Nanobody variants against ribosomal protein uS19

The nanobody covers a surface of small ribosomal subunit protein uS19 made of loops and short helical stretches, where nonpolar side chains lie among charged ones. All structures and binding outcomes here come from computer modelling, not from measurement.

Target sequence: MPRSIKKGPFVDNHLIKKVEKAVAGNDKRPIKTWSRRSMIVPEMVGLTIAVHNGRLHVPVYVTENMVGYKLGEFAATRTFRGHSGDRKAKGAEESKASE

Starting nanobody: QVQLQESGGGLVQAGGSLRLSCVASGRITDSDLMVWFRQAPGKERKFVAAIWLSSIRYAESVKGRFTISRDNAKNTVHLQMNSLKPEDTAVYYCHSVDSDTERKYWGKGTQVTVSS

A model of the two together, with the target as the first chain:
């Protein structure tokens, strides 16, 4: 009976506990988290949440218009710069020259 | 598959009141995130108010004038808008995020026009 069962909170329990503590204590220090999939909820607005992108925690200052999006949408994963479009463009130019 | 339908918009003079409703076709619970956004012509969409569990947040521009509430028995979220200003003129959209599936739903919007 598939009643379910993929359980996951909108917000990771460890993250929401940190958020609640920060709000209760009026603590504006960034909150570190690995929970990229957590939804941005109203309590988070005005906080800085440092979201891990696979390499480091990217600080995200949460604004009202972010509510309902996932934290990971604002902490881009690092992109390699090792591939060169210039080399492909050179190759394409050489192919065009041999037309 | 949840559908959201807003109602209660209209034309009102500055200082007046309107009560918006957003009815969901499926069951809603306190764990679902319910949000009101608004969008004036040619402007970006702006947050107005949200409710999730016992937590409520208002945009600074509407604090003290607008009240969000939820009636889960009727699958409805309300936005009571008092002391309306011309700057409140916009299409108001209901938005929900389902707590279990994380699916996002948008209503079609209801027009609010506040004349000065």

Residues are numbered sequentially along each chain, not by an antibody scheme. Every mutation is in the nanobody, and each variant is made from, and compared with, the best design so far.

1. Is R57K+D98F predicted to improve or worsen binding? It improves it, and both mutations are kept. In CDR2, Lys57 rests on target Pro42 and Val45 as arginine did, but loses the hydrogen bond to the Val45 backbone. CDR3 residue 98 only grazes target Phe10 before and after. These contacts do not explain the gain, and neither mutation can be credited alone.

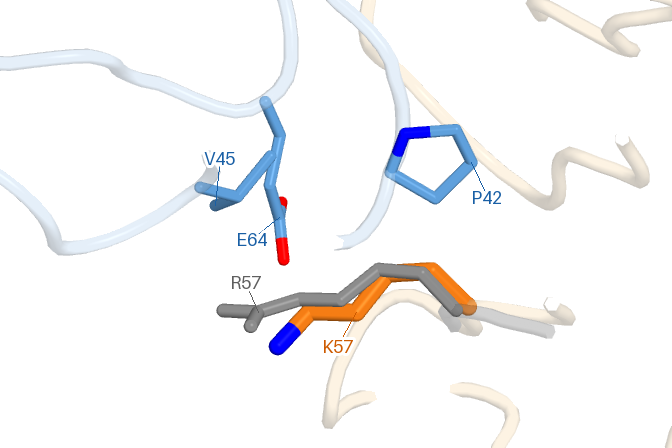
R57K near target Pro42, Val45 and Glu64, with the old side chain gray, the new one orange and target residues blue. Throughout, dashed lines are the polar contacts of just the one model drawn; the text goes by what most predictions agree on, which may be fewer bonds.

2. Is the W52F variant expected to bind less or more avidly? Less avidly. Trp52 in CDR2 lies against target Phe10, Val11, Ile16, Val41 and Pro42, and with phenylalanine no reliable pose emerges. In this setting, the smaller ring probably cannot cover that broad nonpolar patch.

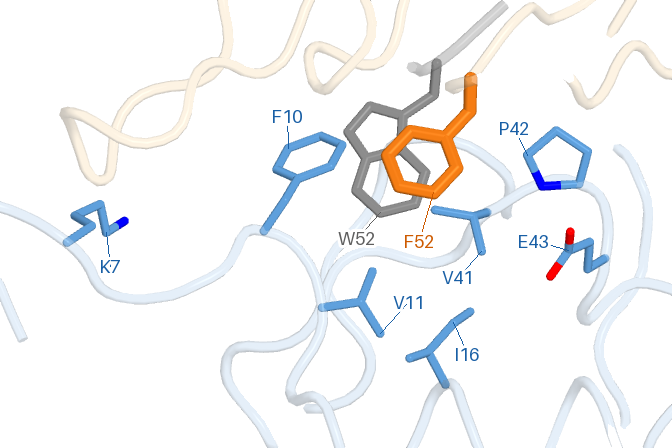
W52F with target Phe10, Val11, Ile16, Val41 and Pro42.

3. Is the predicted effect of A50N beneficial, detrimental or neutral? Strongly detrimental. Ala50 in CDR2 just brushes target Pro42 and Val67, and the variant cannot be placed with confidence. A larger, polar side chain may fit poorly with the neighbors it has here.

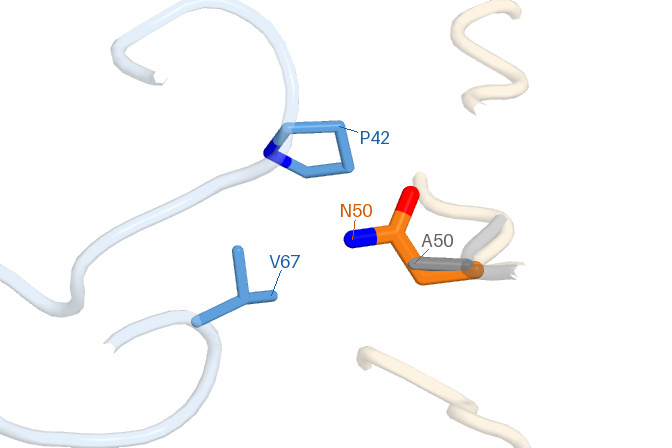
A50N laid onto the earlier design's pose, beside target Pro42 and Val67.

4. Is modelled binding enhanced by L33I+V35L+A50G+V97R? No, it is greatly diminished. CDR1 Leu33 had covered target Phe10, Pro42 and Val67, CDR3 Val97 had met target Phe10 and Met39, and nanobody Val35 and Ala50 made only glancing contact. The new pose is uncertain. Arginine's charge could be costly on a nonpolar patch, but no single mutation can be blamed.

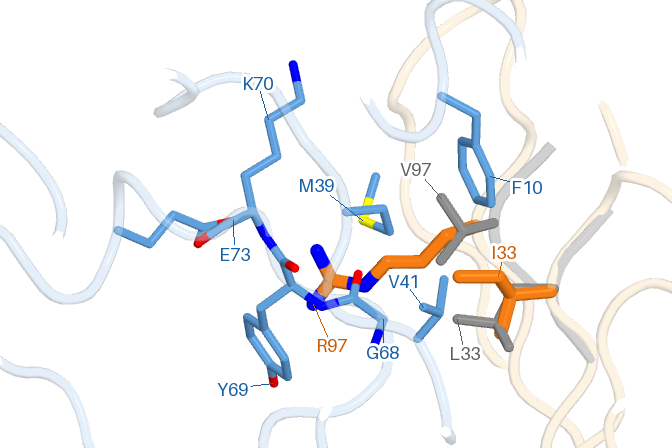
L33I and V97R laid onto the earlier design's pose, near target Phe10, Met39 and Lys70.

5. Is predicted binding preserved, improved or reduced following L33G? Sharply reduced, with no dependable pose. Glycine removes the side chain that sat on target Phe10, Pro42 and Val67, which suggests that this spot needs nonpolar bulk.

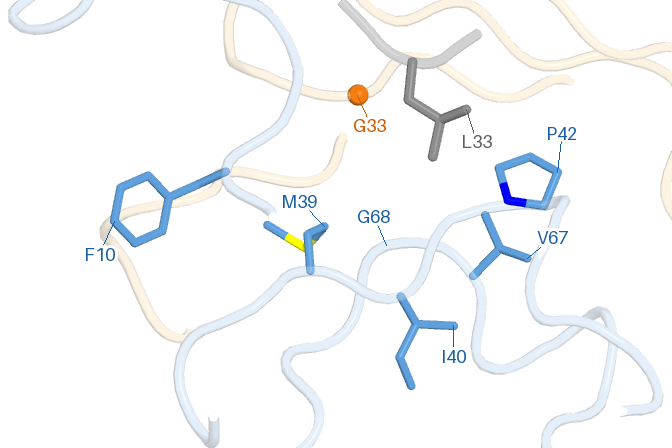
L33G with target Phe10, Pro42 and Val67.

6. Does S31G+W52F improve or worsen computed binding? It worsens it. Ser31 in CDR1 hardly reached target Phe10, whereas nanobody Trp52 made extensive contact. The variant has no trustworthy pose, and since W52F alone also loses ground, the smaller ring may be explanation enough.

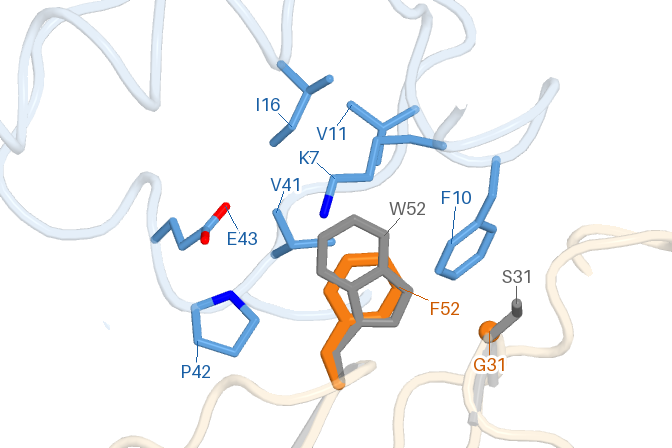
W52F and S31G laid onto the earlier design's pose, near target Lys7, Phe10 and Pro42.

7. Should S99G bind less or more avidly, according to the model? About equally avidly, and it is not kept. Ser99 in CDR3 leaned on target Phe10, while glycine skims target Gly8 and Pro9. As the pose shifts, nanobody Leu33 gains target Met39 and nanobody Trp52 loses target Phe10, changes that may offset each other.

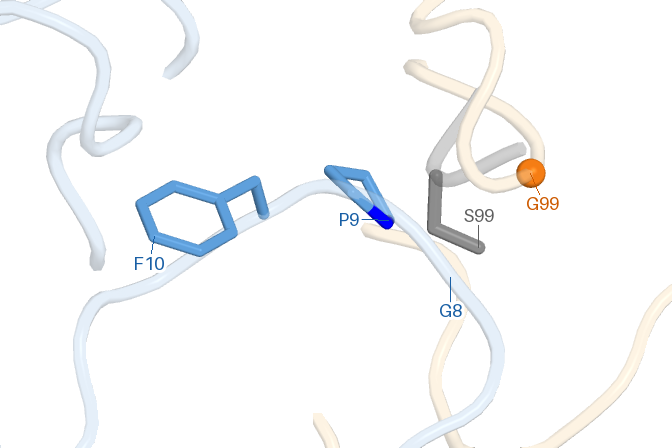
S99G with target Gly8, Pro9 and Phe10.

8. Is L33I+A50N+W52F+Y58N predicted to be beneficial, detrimental or neutral? Beneficial, and all four are kept. The pose shifts. Ile33 holds target Pro42 and Val67 but leaves Phe10. Asn50 sits on target Pro42 and hydrogen-bonds to target Glu64, which nanobody Tyr58 had brushed; Asn58 makes no lasting contact. Phe52 retains target Val41 and Pro42, trading Phe10, Val11 and Ile16 for Pro9 and Glu43.

Elsewhere, nanobody Lys57 swaps its packing on target Val45 for a hydrogen bond to the Pro42 backbone, and nanobody Ser99 settles on target Gly8 and Pro9. Framework Phe47 loses target Val67 and a backbone hydrogen bond to target Asn65. A50N and W52F each hurt alone, so their value seems to depend on this rearranged interface.

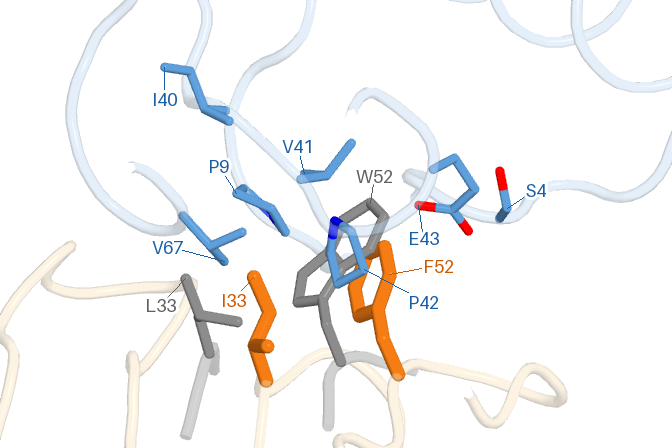
W52F and L33I with target Pro9, Val41, Pro42, Glu43 and Val67.

9. Is predicted binding enhanced by S31G? Yes, and the mutation is kept. Nanobody Ser31 now presses on target Lys7, whereas glycine lightly touches Lys7, Gly8 and Pro9. In this pose, dropping the side chain may let CDR1 sit more comfortably beside the target loop.

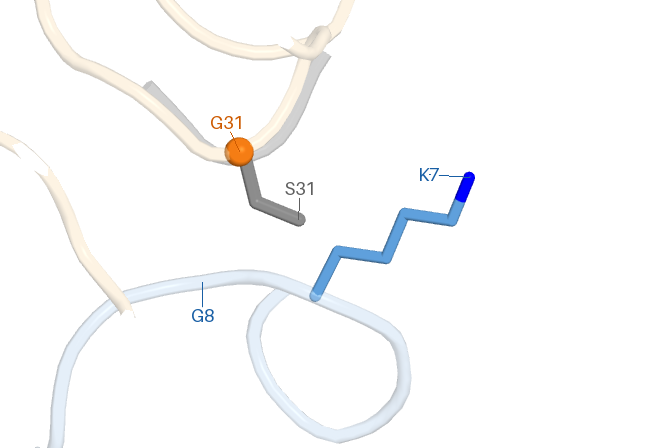
S31G with target Lys7 and Gly8.

10. Is modelled binding preserved, improved or reduced following G31H? Reduced. Histidine replaces glycine's light touch with firmer packing on target Lys7 and Gly8. More contact need not help, and the ring may crowd the loop.

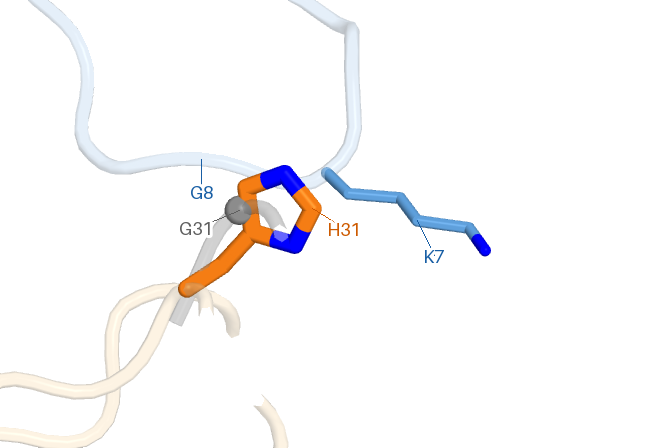
G31H with target Lys7 and Gly8.

11. Is G31R+I33T+F52E+L53S expected to improve or worsen binding? It worsens it greatly, leaving no credible pose. Nanobody Ile33 and Phe52 both lay on target Val41 and Pro42, so polar replacements plausibly spoil that packing. Arg31 may also clash with target Lys7, while CDR2 Leu53 had no stable contact to lose. The individual effects cannot be separated.

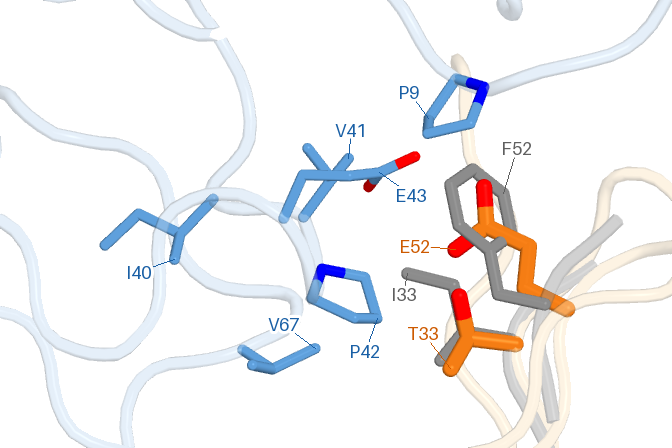
F52E and I33T laid onto the earlier design's pose, near target Val41, Pro42, Glu43 and Val67.

12. Is S99I predicted to bind less or more avidly? Far less avidly. Isoleucine meets target Gly8 and Pro9 just as serine does, so the contacts alone do not account for the drop. Its branched bulk may be awkward so near the target backbone.

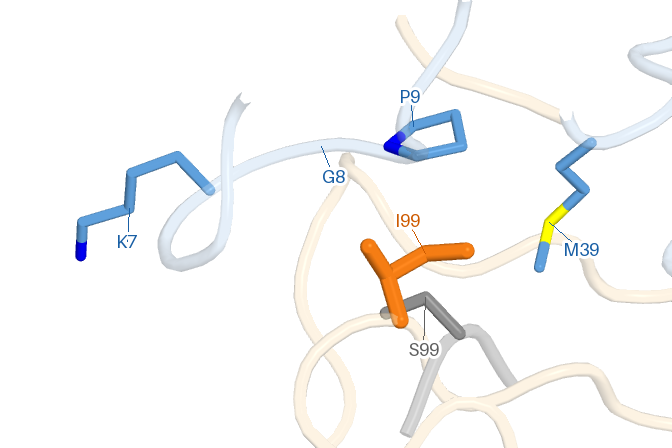
S99I with target Lys7, Gly8, Pro9 and Met39.

13. Is the computed effect of S99M beneficial, detrimental or neutral? Strongly detrimental. Serine fitted against target Gly8 and Pro9, but the methionine variant finds no convincing pose. A flexible chain fails as the branched one did, hinting that size or the lost hydroxyl is the problem.

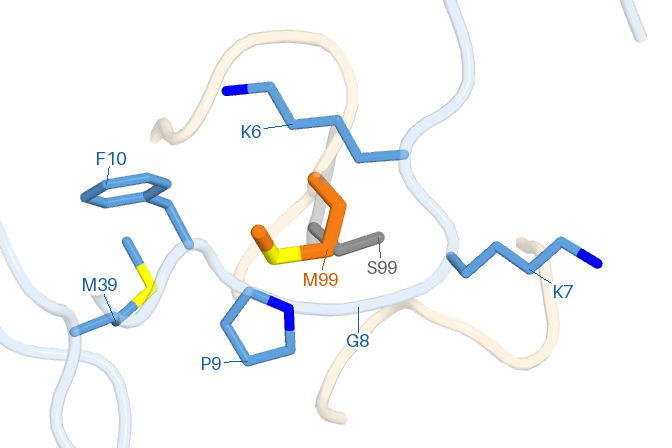
S99M with target Lys7, Gly8, Pro9 and Met39.

14. Is modelled binding enhanced by V97I? Yes, and it is carried forward. Isoleucine keeps valine's contacts with target Met39 and Gly68 and also reaches target Val67. The extra carbon probably fills a small nonpolar gap.

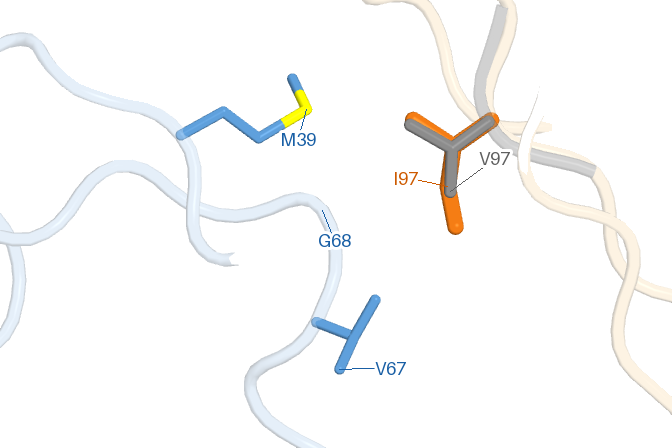
V97I with target Met39, Val67 and Gly68.

15. Is predicted binding preserved, improved or reduced following G31L+F52L+S99L+D100Y? Greatly reduced, with an uncertain pose. Leu99 gives up the hydroxyl of a serine that now hydrogen-bonds to the target Lys7 backbone, and Leu31 adds bulk by the same loop. Leu52 removes the ring from target Val41 and Pro42, while CDR3 Asp100 had only grazed target Arg3. Crowding would fit the earlier results, though the cause is not isolated.

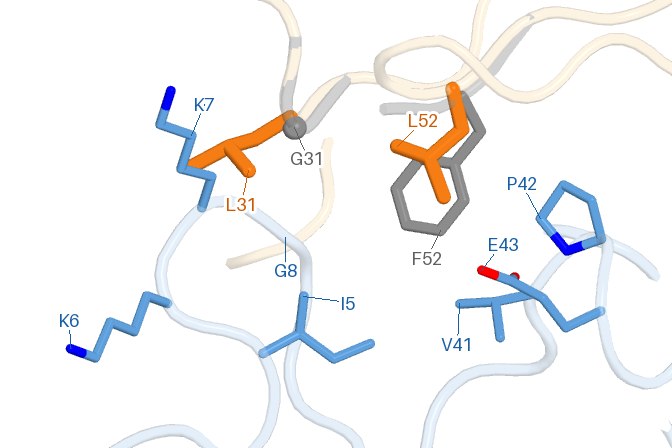
F52L and G31L laid onto the earlier design's pose, near target Lys7, Gly8, Val41 and Pro42.

16. Does L53Y improve or worsen computed binding? Neither; it looks neutral and is not kept. Nanobody Leu53 scarcely touches target Lys7, and tyrosine forms a hydrogen bond to that residue's backbone. The new bond may merely replace one with water.

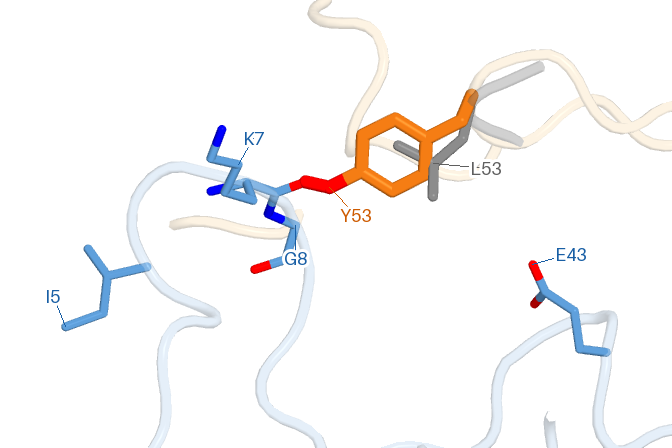
L53Y with target Ile5, Lys7, Gly8 and Glu43.

The best design overall is variant 14, carrying S31G+L33I+A50N+W52F+R57K+Y58N+V97I+D98F. It has a confidently modelled interface and is predicted to bind far better than the start.

Final nanobody: QVQLQESGGGLVQAGGSLRLSCVASGRITDGDIMVWFRQAPGKERKFVANIFLSSIKNAESVKGRFTISRDNAKNTVHLQMNSLKPEDTAVYYCHSIFSDTERKYWGKGTQVTVSS

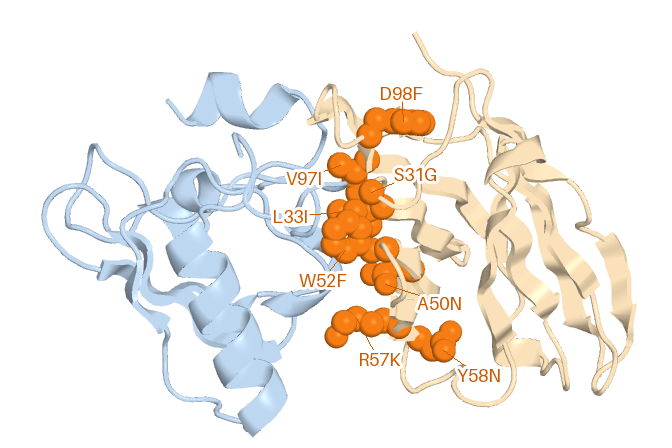
The final complex, with the target pale blue, the nanobody pale orange and side chains that differ from the start as orange spheres.

The predictions favor nonpolar cover over target Met39, Val41, Pro42 and Val67, supplied by nanobody Ile33, Ile97 and an aromatic ring at 52. Polar contacts surround this core: nanobody Asn50 hydrogen-bonds to target Glu64, nanobody Glu102 forms a salt bridge with target Lys70, and nanobody Lys104 hydrogen-bonds to the target Gly68 backbone. The last two were never varied. Beside the target loop from Lys7 to Pro9, small residues fare best, with glycine at nanobody position 31 and serine at 99.

The predictions argue against bulk at 31 or 99, against stripping the side chain from 33 and, less certainly, against charge at 52 or 97. They favor Asn50 and Phe52 only as part of the set that includes Ile33 and Asn58.